# Side-chain swaps in a nanobody against a hookworm ubiquitin family protein

The target is a ubiquitin family protein from the hookworm family Ancylostomatidae, and the sequence used may be only one domain of it.

Target sequence: MSDVDDEGVPNISLKVKTTTAAYDVEVKENATVSDVKDVLVTKLNNVEKSLLCLIFSGKILKDHEKLQAHNIGDGMALHLVVRQGQQNRPSQANTTAPSQNTNNSTSNSSQPTVNVTFT

The binder is a 124-residue nanobody, numbered sequentially along its chain rather than by an antibody scheme.

Starting nanobody: QVQLVESGGGLVQPGGSLRLSCAASGFTVSNYAIGWFRQDPGKEREFVAALITPGGARAYADSVKGRFTISRDNAKNTLYLQMNNPKPEDTAVYYCARPRGRLGYLRYEDLGYWGQGTQVTVSS

Folding the sequences together gives this model.
Amino acid sequence: MSDVDDEGVPNISLKVKTTTAAYDVEVKENATVSDVKDVLVTKLNNVEKSLLCLIFSGKILKDHEKLQAHNIGDGMALHLVVRQGQQNRPSQANTTAPSQNTNNSTSNSSQPTVNVTFT
Amino acid sequence: QVQLVESGGGLVQPGGSLRLSCAASGFTVSNYAIGWFRQDPGKEREFVAALITPGGARAYADSVKGRFTISRDNAKNTLYLQMNNPKPEDTAVYYCARPRGRLGYLRYEDLGYWGQGTQVTVSS
């Protein structure tokens, strides 16, 4: 017996766009923003989940929010910005944008930084 | 002990099909993100497909999307990769892998458990 779906909930397909690429993401229609980020981390491989910023209709989506709460459905597009994360960690490079959360020392990630873009 | 054992590899013709299995022991397969990677000699292992947890999403490399399907059988604690319409460029050793920690995603540097691999050869 194969288990095709653990919950039996239909999937939706999303296009997740950056300035350089687009990614096809399939998630359950009842998925959270966090679930989409999990797929993106898996596809991108070299990013920290905490640095992913998903944007829809000019709004930054929060991890706990359901896609349905924003009327995000099959065939729709989201924008992805990967933030620079090299701050406040002892082992991080310090070539970060003068952005958030810290005193501009080492970041909380070993990943390279990228520019943040909002739409 | 955590173990992953791949099987089902072999020679397949282009346009045929092959199903790979990954028998898991020492953990419940449905509790972890888990997936398939493949490797050509002299190259780095590349992502093929994943089951994401807890959301249940399936992720595929662009090169295999629409041709390969990842699934699992919870009763057998086994992960599968159904390879339809394989192409010569799909020739590789296929590995299943799981993160060391209980992560919902597969990032290569987080993977701590790998199977021994199973060879798939697509004749040209």
């Amino acid at each position: 017996m194969s288990d095709v779906d653990d919950e039996g909930v239909p999937n939706i397909s999303l296009k997740v766009k950056t300035t350089t690429a687009a990614y096809d993401v399939e998630v359950k229609e009842n998925a959270t923003v966090s679930d989409v980020k999990d797929v993106l981390v898996t596809k991108l491989n070299n990013v920290e989940k905490s640095l992913l910023c998903l944007i829809f209709s000019g709004k930054i989506l929060k991890d706990h929010e359901k896609l349905q709460a924003h009327n995000i459905g099959d065939g729709m597009a989201l924008h992805l910005v990967v933030r620079q994360g090299q701050q406040n960690r002892p082992s991080q490079a310090n070539t970060t944008a003068p952005s958030q959360n810290t005193n501009n020392s080492t970041s909380n990630s070993s990943q390279p930084t990228v520019n943040v873009t909002f739409t | 002990q955590v173990q992953l054992v791949e099987s089902g590899g072999g020679l397949v013709q282009p346009g045929g099909s092959l199903r790979l299995s990954c028998a898991a022991s020492g953990f419940t397969v449905s509790n972890y993100a888990i997936g398939w990677f493949r490797q050509d000699p002299g190259k780095e292992r590349e992502f093929v497909a994943a089951l994401i947890t807890p959301g249940g999403a399936r992720a595929y490399a662009d090169s295999v999307k629409g041709r390969f399907t990842i699934s699992r059988d919870n009763a057998k604690n086994t992960l599968y990769l159904q390879m339809n319409n394989p192409k010569p460029e799909d020739t590789a050793v296929y590995y299943c892998a799981r993160p060391r920690g209980r992560l919902g995603y597969l990032r290569y540097e987080d993977l701590g458990y790998w199977g021994q691999g199973t060879q798939v050869t697509v004749s040209s």

The site on the target centres on helical residues Asp35, Asp38, Val39, Val41, Thr42, Lys43 and Lys49, with loop residues Asn45, Val47 and Glu48. Nearby are strand residues Asp24, Glu26 and Lys28 and loop residues Asp3 and Asp5. The starting nanobody meets this surface with CDR2, CDR3 and part of its framework.

All structures and binding changes described here are computed predictions, not experimental observations. Each step makes one or two swaps in the running best, initially the starting nanobody, and is compared with it.

## Step 1: G55S and E109R

The variant carrying G55S and E109R gains predicted affinity. In CDR3, Glu109 places a negative charge near the target's Glu48, whereas Arg109 forms a salt bridge with it. In CDR2, Gly55 only grazes target Lys28 and Asp35, while serine rests against Asp35. The pose shifts, and the binder's Arg58 loses its salt bridge to target Asp5. Turning repulsion into attraction is a plausible source of the gain, although the swaps are not separated here. Both are carried forward.

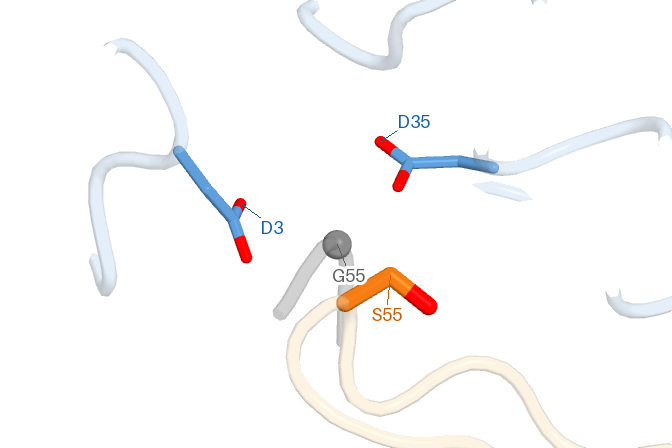
G55S beside target Asp3 and Asp35, with the old side chain in gray, the new one in orange and target residues in blue. Dashes in these pictures mark polar contacts in a single prediction; the description keeps to bonds found in a majority of the models.

## Step 2: G104H and R107F

With G104H and R107F, predicted binding weakens sharply. Arg107 of CDR3 lies against target Val41 and Asn45, hydrogen-bonds to the backbone of Val47 and pairs with Glu48. Phenylalanine covers the same stretch but can make neither polar bond, which may explain the loss. His104 finds no stable partner, where glycine brushed target Asp38. The shifted pose adds contacts, including a salt bridge from binder Asp62 to target Lys43, but these do not compensate, and the pair is dropped.

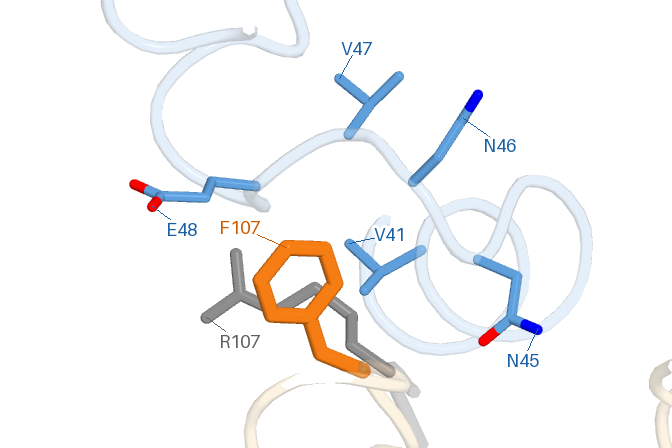
R107F with target Val41, Asn45, Asn46, Val47 and Glu48, the old binder overlaid on the new pose.

## Step 3: S55K and A57R

Against the running best, S55K with A57R is predicted to be far worse. Ala57 of CDR2 sits lightly by target Glu26, Val27 and Val39, whereas arginine forms salt bridges with Asp35 and Asp38. Lys55 leaves target Asp35 for Asp6 as the pose moves. These contacts look favorable and do not explain the result, a reminder that new salt bridges need not improve a design. Neither swap is kept.

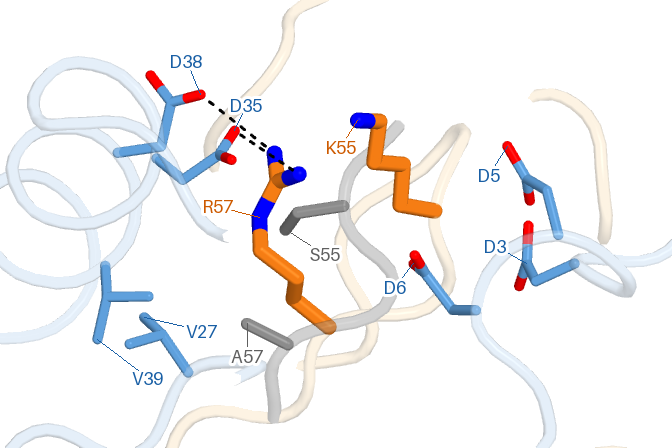
S55K and A57R among target residues including Asp6, Asp35 and Asp38.

## Step 4: T53N and A59V

With T53N and A59V in place, the modelled binder engages the target better than the running best does. Ala59 of CDR2 hardly reaches target Val39, Thr42 and Lys43, while the larger, branched valine settles against them. Position 53 stays at the margin of target Asp38 with either side chain, so closer nonpolar packing at 59 is the likelier, though unproven, cause. The pose shifts, costing the framework its Tyr60 backbone hydrogen bond to target Lys43 and its Lys65 salt bridge to target Asp24. Both swaps join the running best.

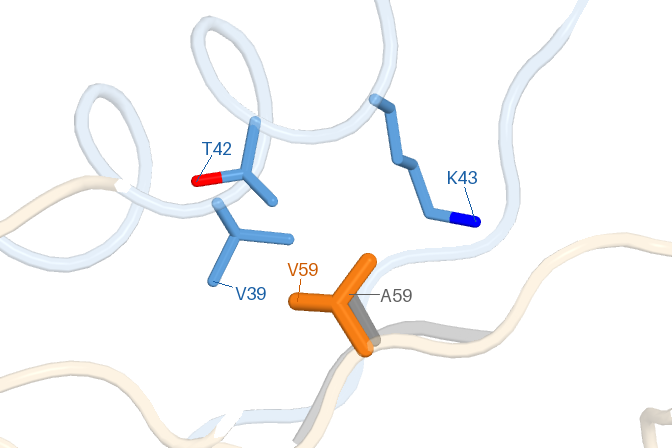
A59V beside target Val39, Thr42 and Lys43.

## Step 5: Y105H and L106N

The Y105H and L106N variant suffers a large loss of predicted affinity. In the running best, Tyr105 of CDR3 lies against target Asp38, Val41 and Lys49, and the backbone of Leu106 hydrogen-bonds to target Thr42. The variant cannot be placed reliably, so its contacts are unknown. Smaller, more polar side chains may support this part of the loop poorly. The pair is discarded.

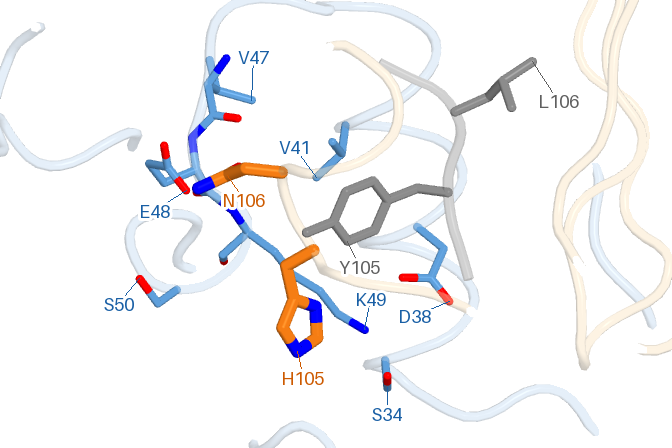
Y105H and L106N overlaid on the earlier design's pose, near target Asp38, Val41 and Lys49.

## Step 6: N53H and Y105Q

With N53H and Y105Q, computed binding falls steeply. Gln105 keeps the contacts with target Asp38 and Val41 but loses Lys49, and the pose shifts. His53 is as peripheral to Asp38 as asparagine was. The loss may reflect removal of a broad ring able to span these target side chains, though a contribution from His53 cannot be excluded. The running best stands.

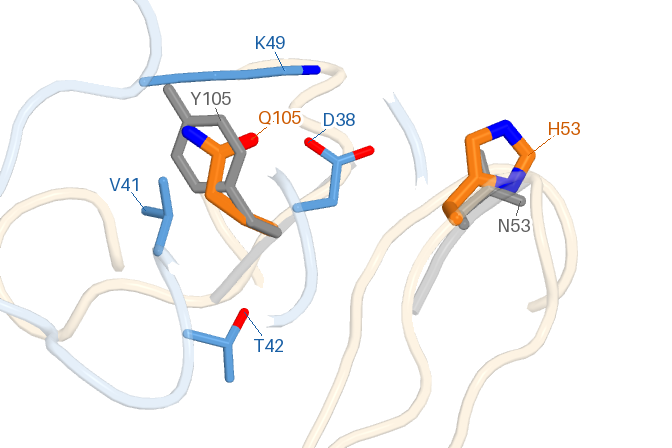
N53H and Y105Q with target Asp38, Val41, Thr42 and Lys49, the old binder overlaid on the new pose.

## Step 7: Y108F

Compared with the running best, Y108F is predicted to be about equivalent. This CDR3 position hydrogen-bonds to target Asn45 through its backbone, and phenylalanine preserves that bond. The tyrosine hydroxyl therefore appears dispensable. With no gain from the swap, Tyr108 stays.

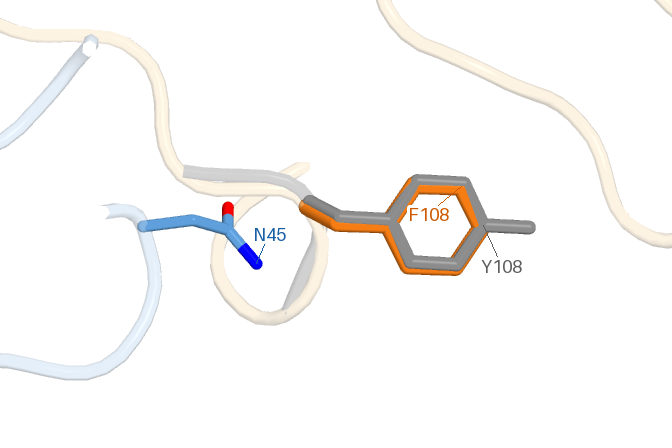
Y108F beside target Asn45, the old binder overlaid on the new pose.

## Step 8: S55Y and Y108N

With S55Y and Y108N in place, the target is predicted to be engaged far less well. In the running best, Ser55 touches target Asp35 and makes a backbone hydrogen bond to Lys28, while Tyr108 bonds to target Asn45. No dependable pose emerges for the variant. Added bulk at 55 or loss of the ring at 108 could be responsible, and neither swap is retained.

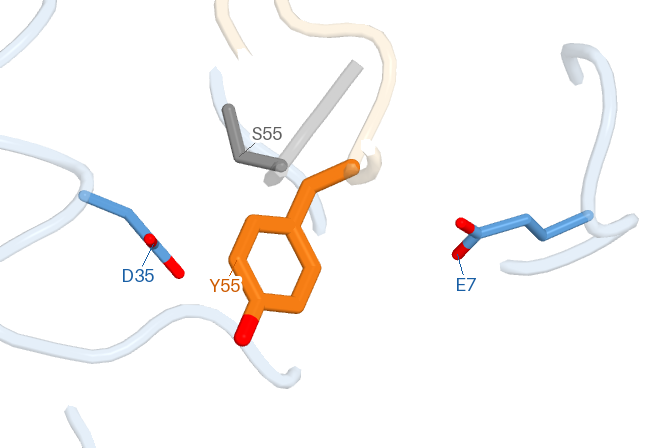
S55Y overlaid on the earlier design's pose, near target Glu7 and Asp35.

## Step 9: S55G

The S55G variant is roughly at parity in predicted affinity. Glycine gives up serine's hold on target Lys28 and Asp35 and only skims them, while the shifted pose brings binder Ile52 against target Val39. Serine thus seems to offer little net benefit here, which indirectly points to E109R as the useful swap in step 1. Ser55 remains in the running best.

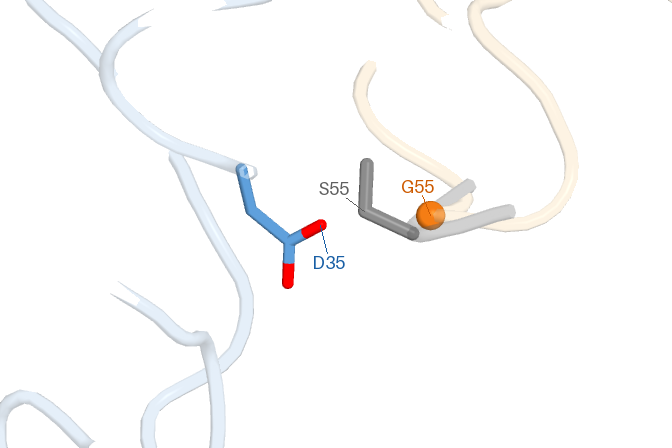
S55G beside target Asp35.

## Step 10: R58V and V59A

With R58V and V59A, modelled binding weakens greatly. Position 58 in CDR2 trades a faint contact with target Asp5 for a closer one with Glu26. Ala59 withdraws from target Val39, Thr42 and Lys43, and binder Tyr60 regains its backbone bond to Lys43 as the pose moves. The result agrees with step 4 in suggesting that valine fills useful space, but R58V may share the blame. Both swaps are dropped.

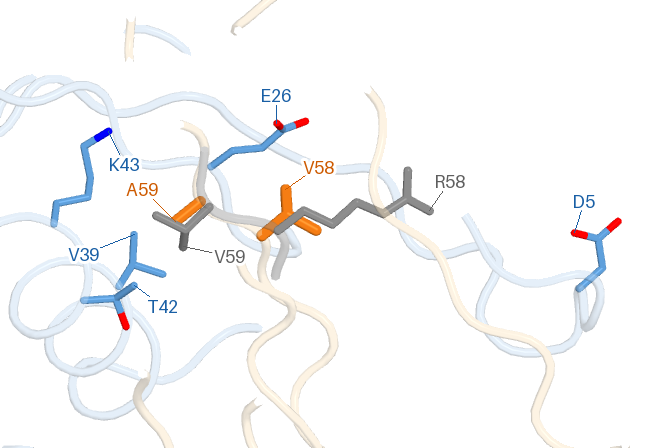
R58V and V59A with target Asp5, Glu26, Val39, Thr42 and Lys43.

## Step 11: R107Y

Relative to the running best, R107Y is computed to be far worse. Tyrosine lies along target Asn46, Val47 and Glu48 but loses arginine's contacts with Val41 and Asn45, its bond to the Val47 backbone and its salt bridge to Glu48. The pose shifts, and binder Arg109 also parts from Glu48, as does Ser55 from target Asp35. New framework contacts with target Lys43 do not make up for this. Because the swap is made alone, it directly supports keeping Arg107, probably for its combination of reach, charge and hydrogen-bond donors.

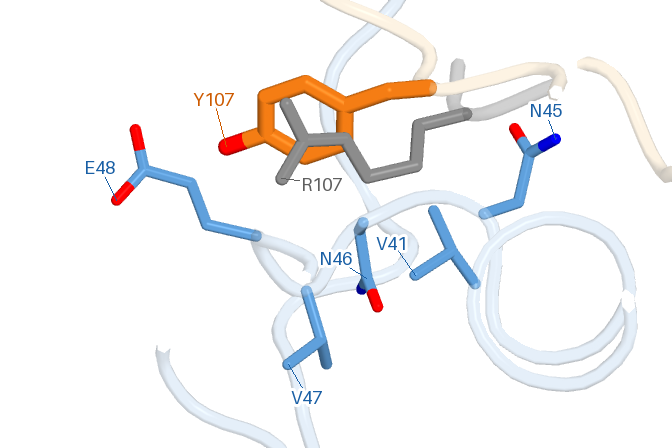
R107Y with target Val41, Asn45, Asn46, Val47 and Glu48, the old binder overlaid on the new pose.

## Step 12: P54F and Y105F

With P54F and Y105F in place, predicted engagement is much poorer, and the pose is uncertain. Pro54 has no lasting target contact, but its rigidity may help shape CDR2. Phe105 retains the ring that meets target Asp38, Val41 and Lys49 in the running best and lacks only the hydroxyl. Either the hydroxyl or the proline could matter, so the pair is set aside with the cause unresolved.

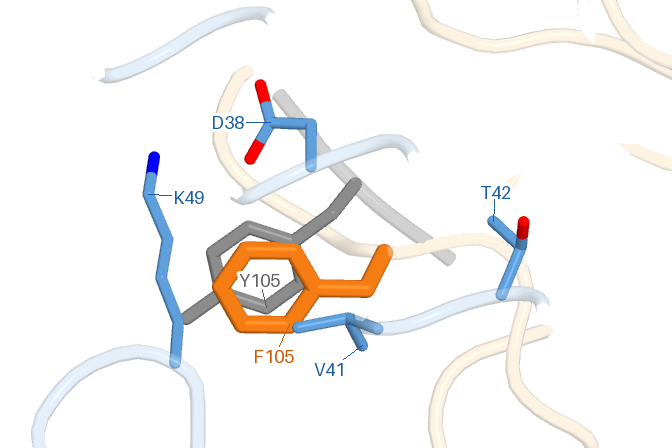
Y105F with target Asp38, Val41, Thr42 and Lys49.

## Step 13: V59T and Y105R

The V59T and Y105R variant shows a large drop in predicted affinity and has no trustworthy pose. Threonine puts a hydroxyl where binder Val59 meets target Val39, Thr42 and Lys43. Arginine replaces the Tyr105 ring with a flexible positive side chain, which might suit target Asp38 but not Lys49. Either change could disturb packing, and neither is kept.

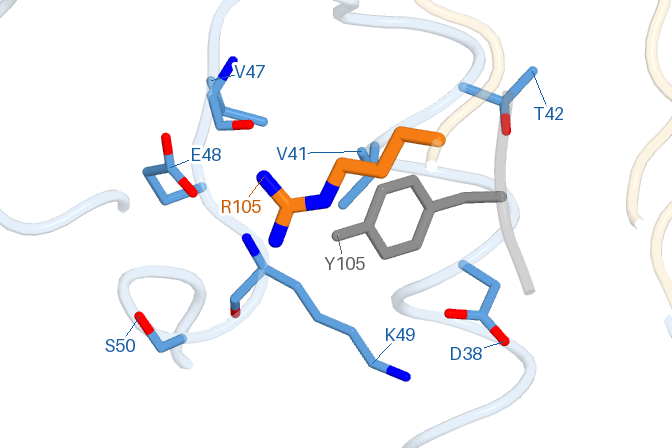
Y105R overlaid on the earlier design's pose, near target Asp38, Val41, Glu48 and Lys49.

## Step 14: S55Y

With S55Y alone, predicted binding weakens. Tyrosine still touches target Asp35, but the backbone bond to Lys28 disappears, and the pose shifts to bring binder Ile52 against target Val39. Glycine loses the same bond without penalty, so bulk is the more likely problem. The loss is smaller than in step 8, suggesting that Y108N adds to the damage there. Ser55 is retained.

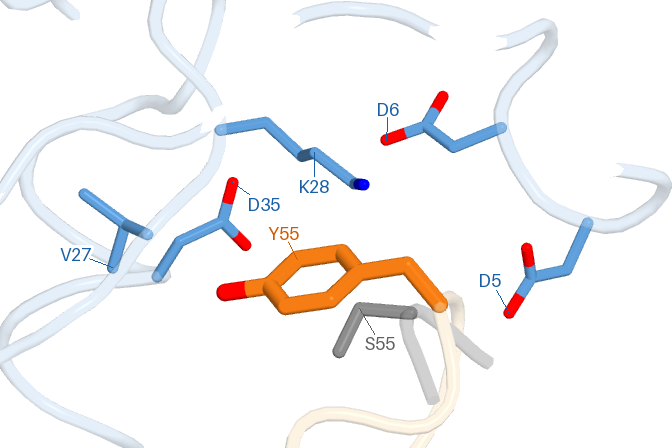
S55Y with target Asp5, Asp6, Val27, Lys28 and Asp35, the old binder overlaid on the new pose.

## Step 15: G104L and R109L

Against the running best, G104L with R109L is far worse in the prediction. Leu109 has no consistent target contact, so the salt bridge to target Glu48 is gone, and the pose shifts. Leu104 reaches target Asp38 no better than glycine does. The lost charge may be the cause, but both this step and step 2 also replace Gly104, whose flexibility CDR3 may need. The swaps are discarded.

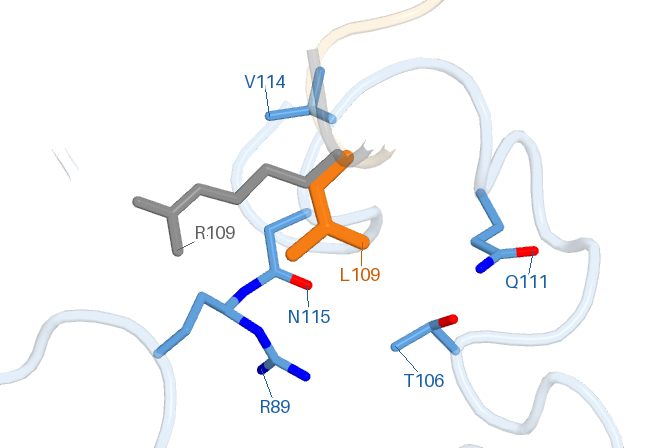
R109L with target Arg89, Thr106, Gln111, Val114 and Asn115, the old binder overlaid on the new pose.

## Step 16: R58L and Y105E

With R58L and Y105E in place, the target is expected to be engaged much less well, and no reliable pose is found. Binder Arg58 has only a faint contact with target Asp5 to lose. Glu105 removes the ring and would bring a negative charge near target Asp38, a plausible liability even with Lys49 nearby. The effects cannot be separated, and the running best is unchanged.

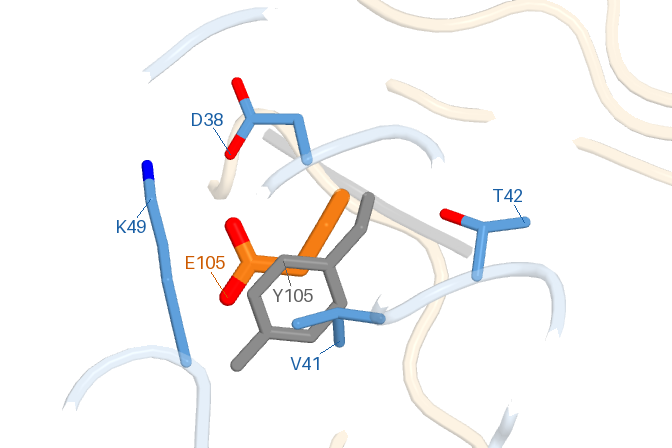
Y105E with target Asp38, Val41, Thr42 and Lys49.

## Step 17: P54F and R107Y

The P54F and R107Y variant loses much predicted affinity and cannot be positioned with confidence. It removes the arginine that bonds to target Val47 and Glu48, along with a CDR2 proline that makes no stable contact. Since R107Y is already very costly alone, this result says little about P54F. Neither swap is carried forward.

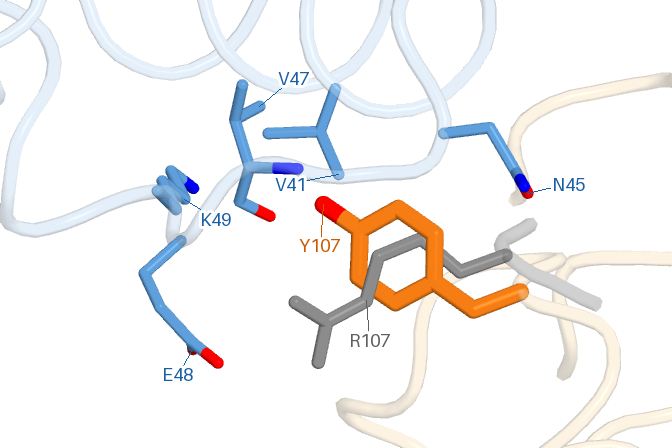
R107Y overlaid on the earlier design's pose, near target Val41, Asn45, Val47, Glu48 and Lys49.

## Step 18: I52L

With I52L, predicted binding improves. In the running best, Ile52 of CDR2 rests only against target Thr42, whereas leucine also meets Asp38 and Val39 in a shifted pose. The two side chains are the same size, but leucine branches farther from the backbone, which appears to fit this face of the helix better. The swap is kept.

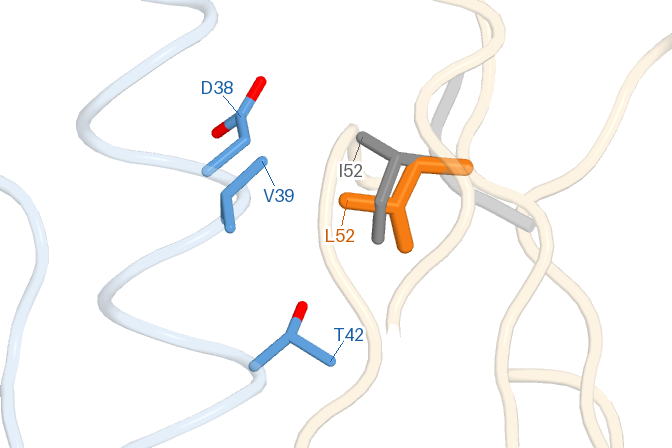
I52L beside target Asp38, Val39 and Thr42.

## The resulting design

The best design overall carries I52L, T53N, G55S, A59V and E109R. It is predicted to bind far better than the starting nanobody, and its interface is modelled with confidence.

Final nanobody: QVQLVESGGGLVQPGGSLRLSCAASGFTVSNYAIGWFRQDPGKEREFVAALLNPSGARVYADSVKGRFTISRDNAKNTLYLQMNNPKPEDTAVYYCARPRGRLGYLRYRDLGYWGQGTQVTVSS

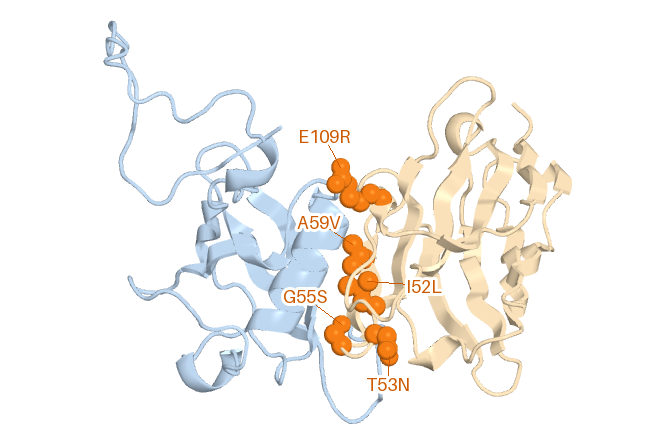
The whole final complex, with the target in pale blue, the binder in pale orange and side chains that differ from the start as orange spheres.

## What this target wants from a binder

The predictions favor close nonpolar packing on the target helix around Val39 and Thr42. The binder supplies it with Leu52, Val59 and framework Phe47, and the benefit of leucine is shown by a single swap. At binder position 55, beside target Asp35, a small residue such as serine or glycine is preferred.

In CDR3, the clearest preference is for Arg107, which lies against target Val41 and Asn45 and bonds to Val47 and Glu48. Tyr105 spans target Asp38, Val41 and Lys49, and every variant lacking it fares far worse, although each also carries another swap. Binder positions 106 and 108 make backbone hydrogen bonds to target Thr42 and Asn45, and either tyrosine or phenylalanine serves at 108. Arginine appears preferable to glutamate or leucine at 109, though its salt bridge to target Glu48 is not among the final design's main contacts.

The predictions argue against an aromatic ring at 107, bulk at 55 and adding lysine and arginine together at 55 and 57. On weaker evidence from paired swaps, they also favor leaving Pro54 and Gly104 alone and avoiding a smaller or more polar side chain at 59.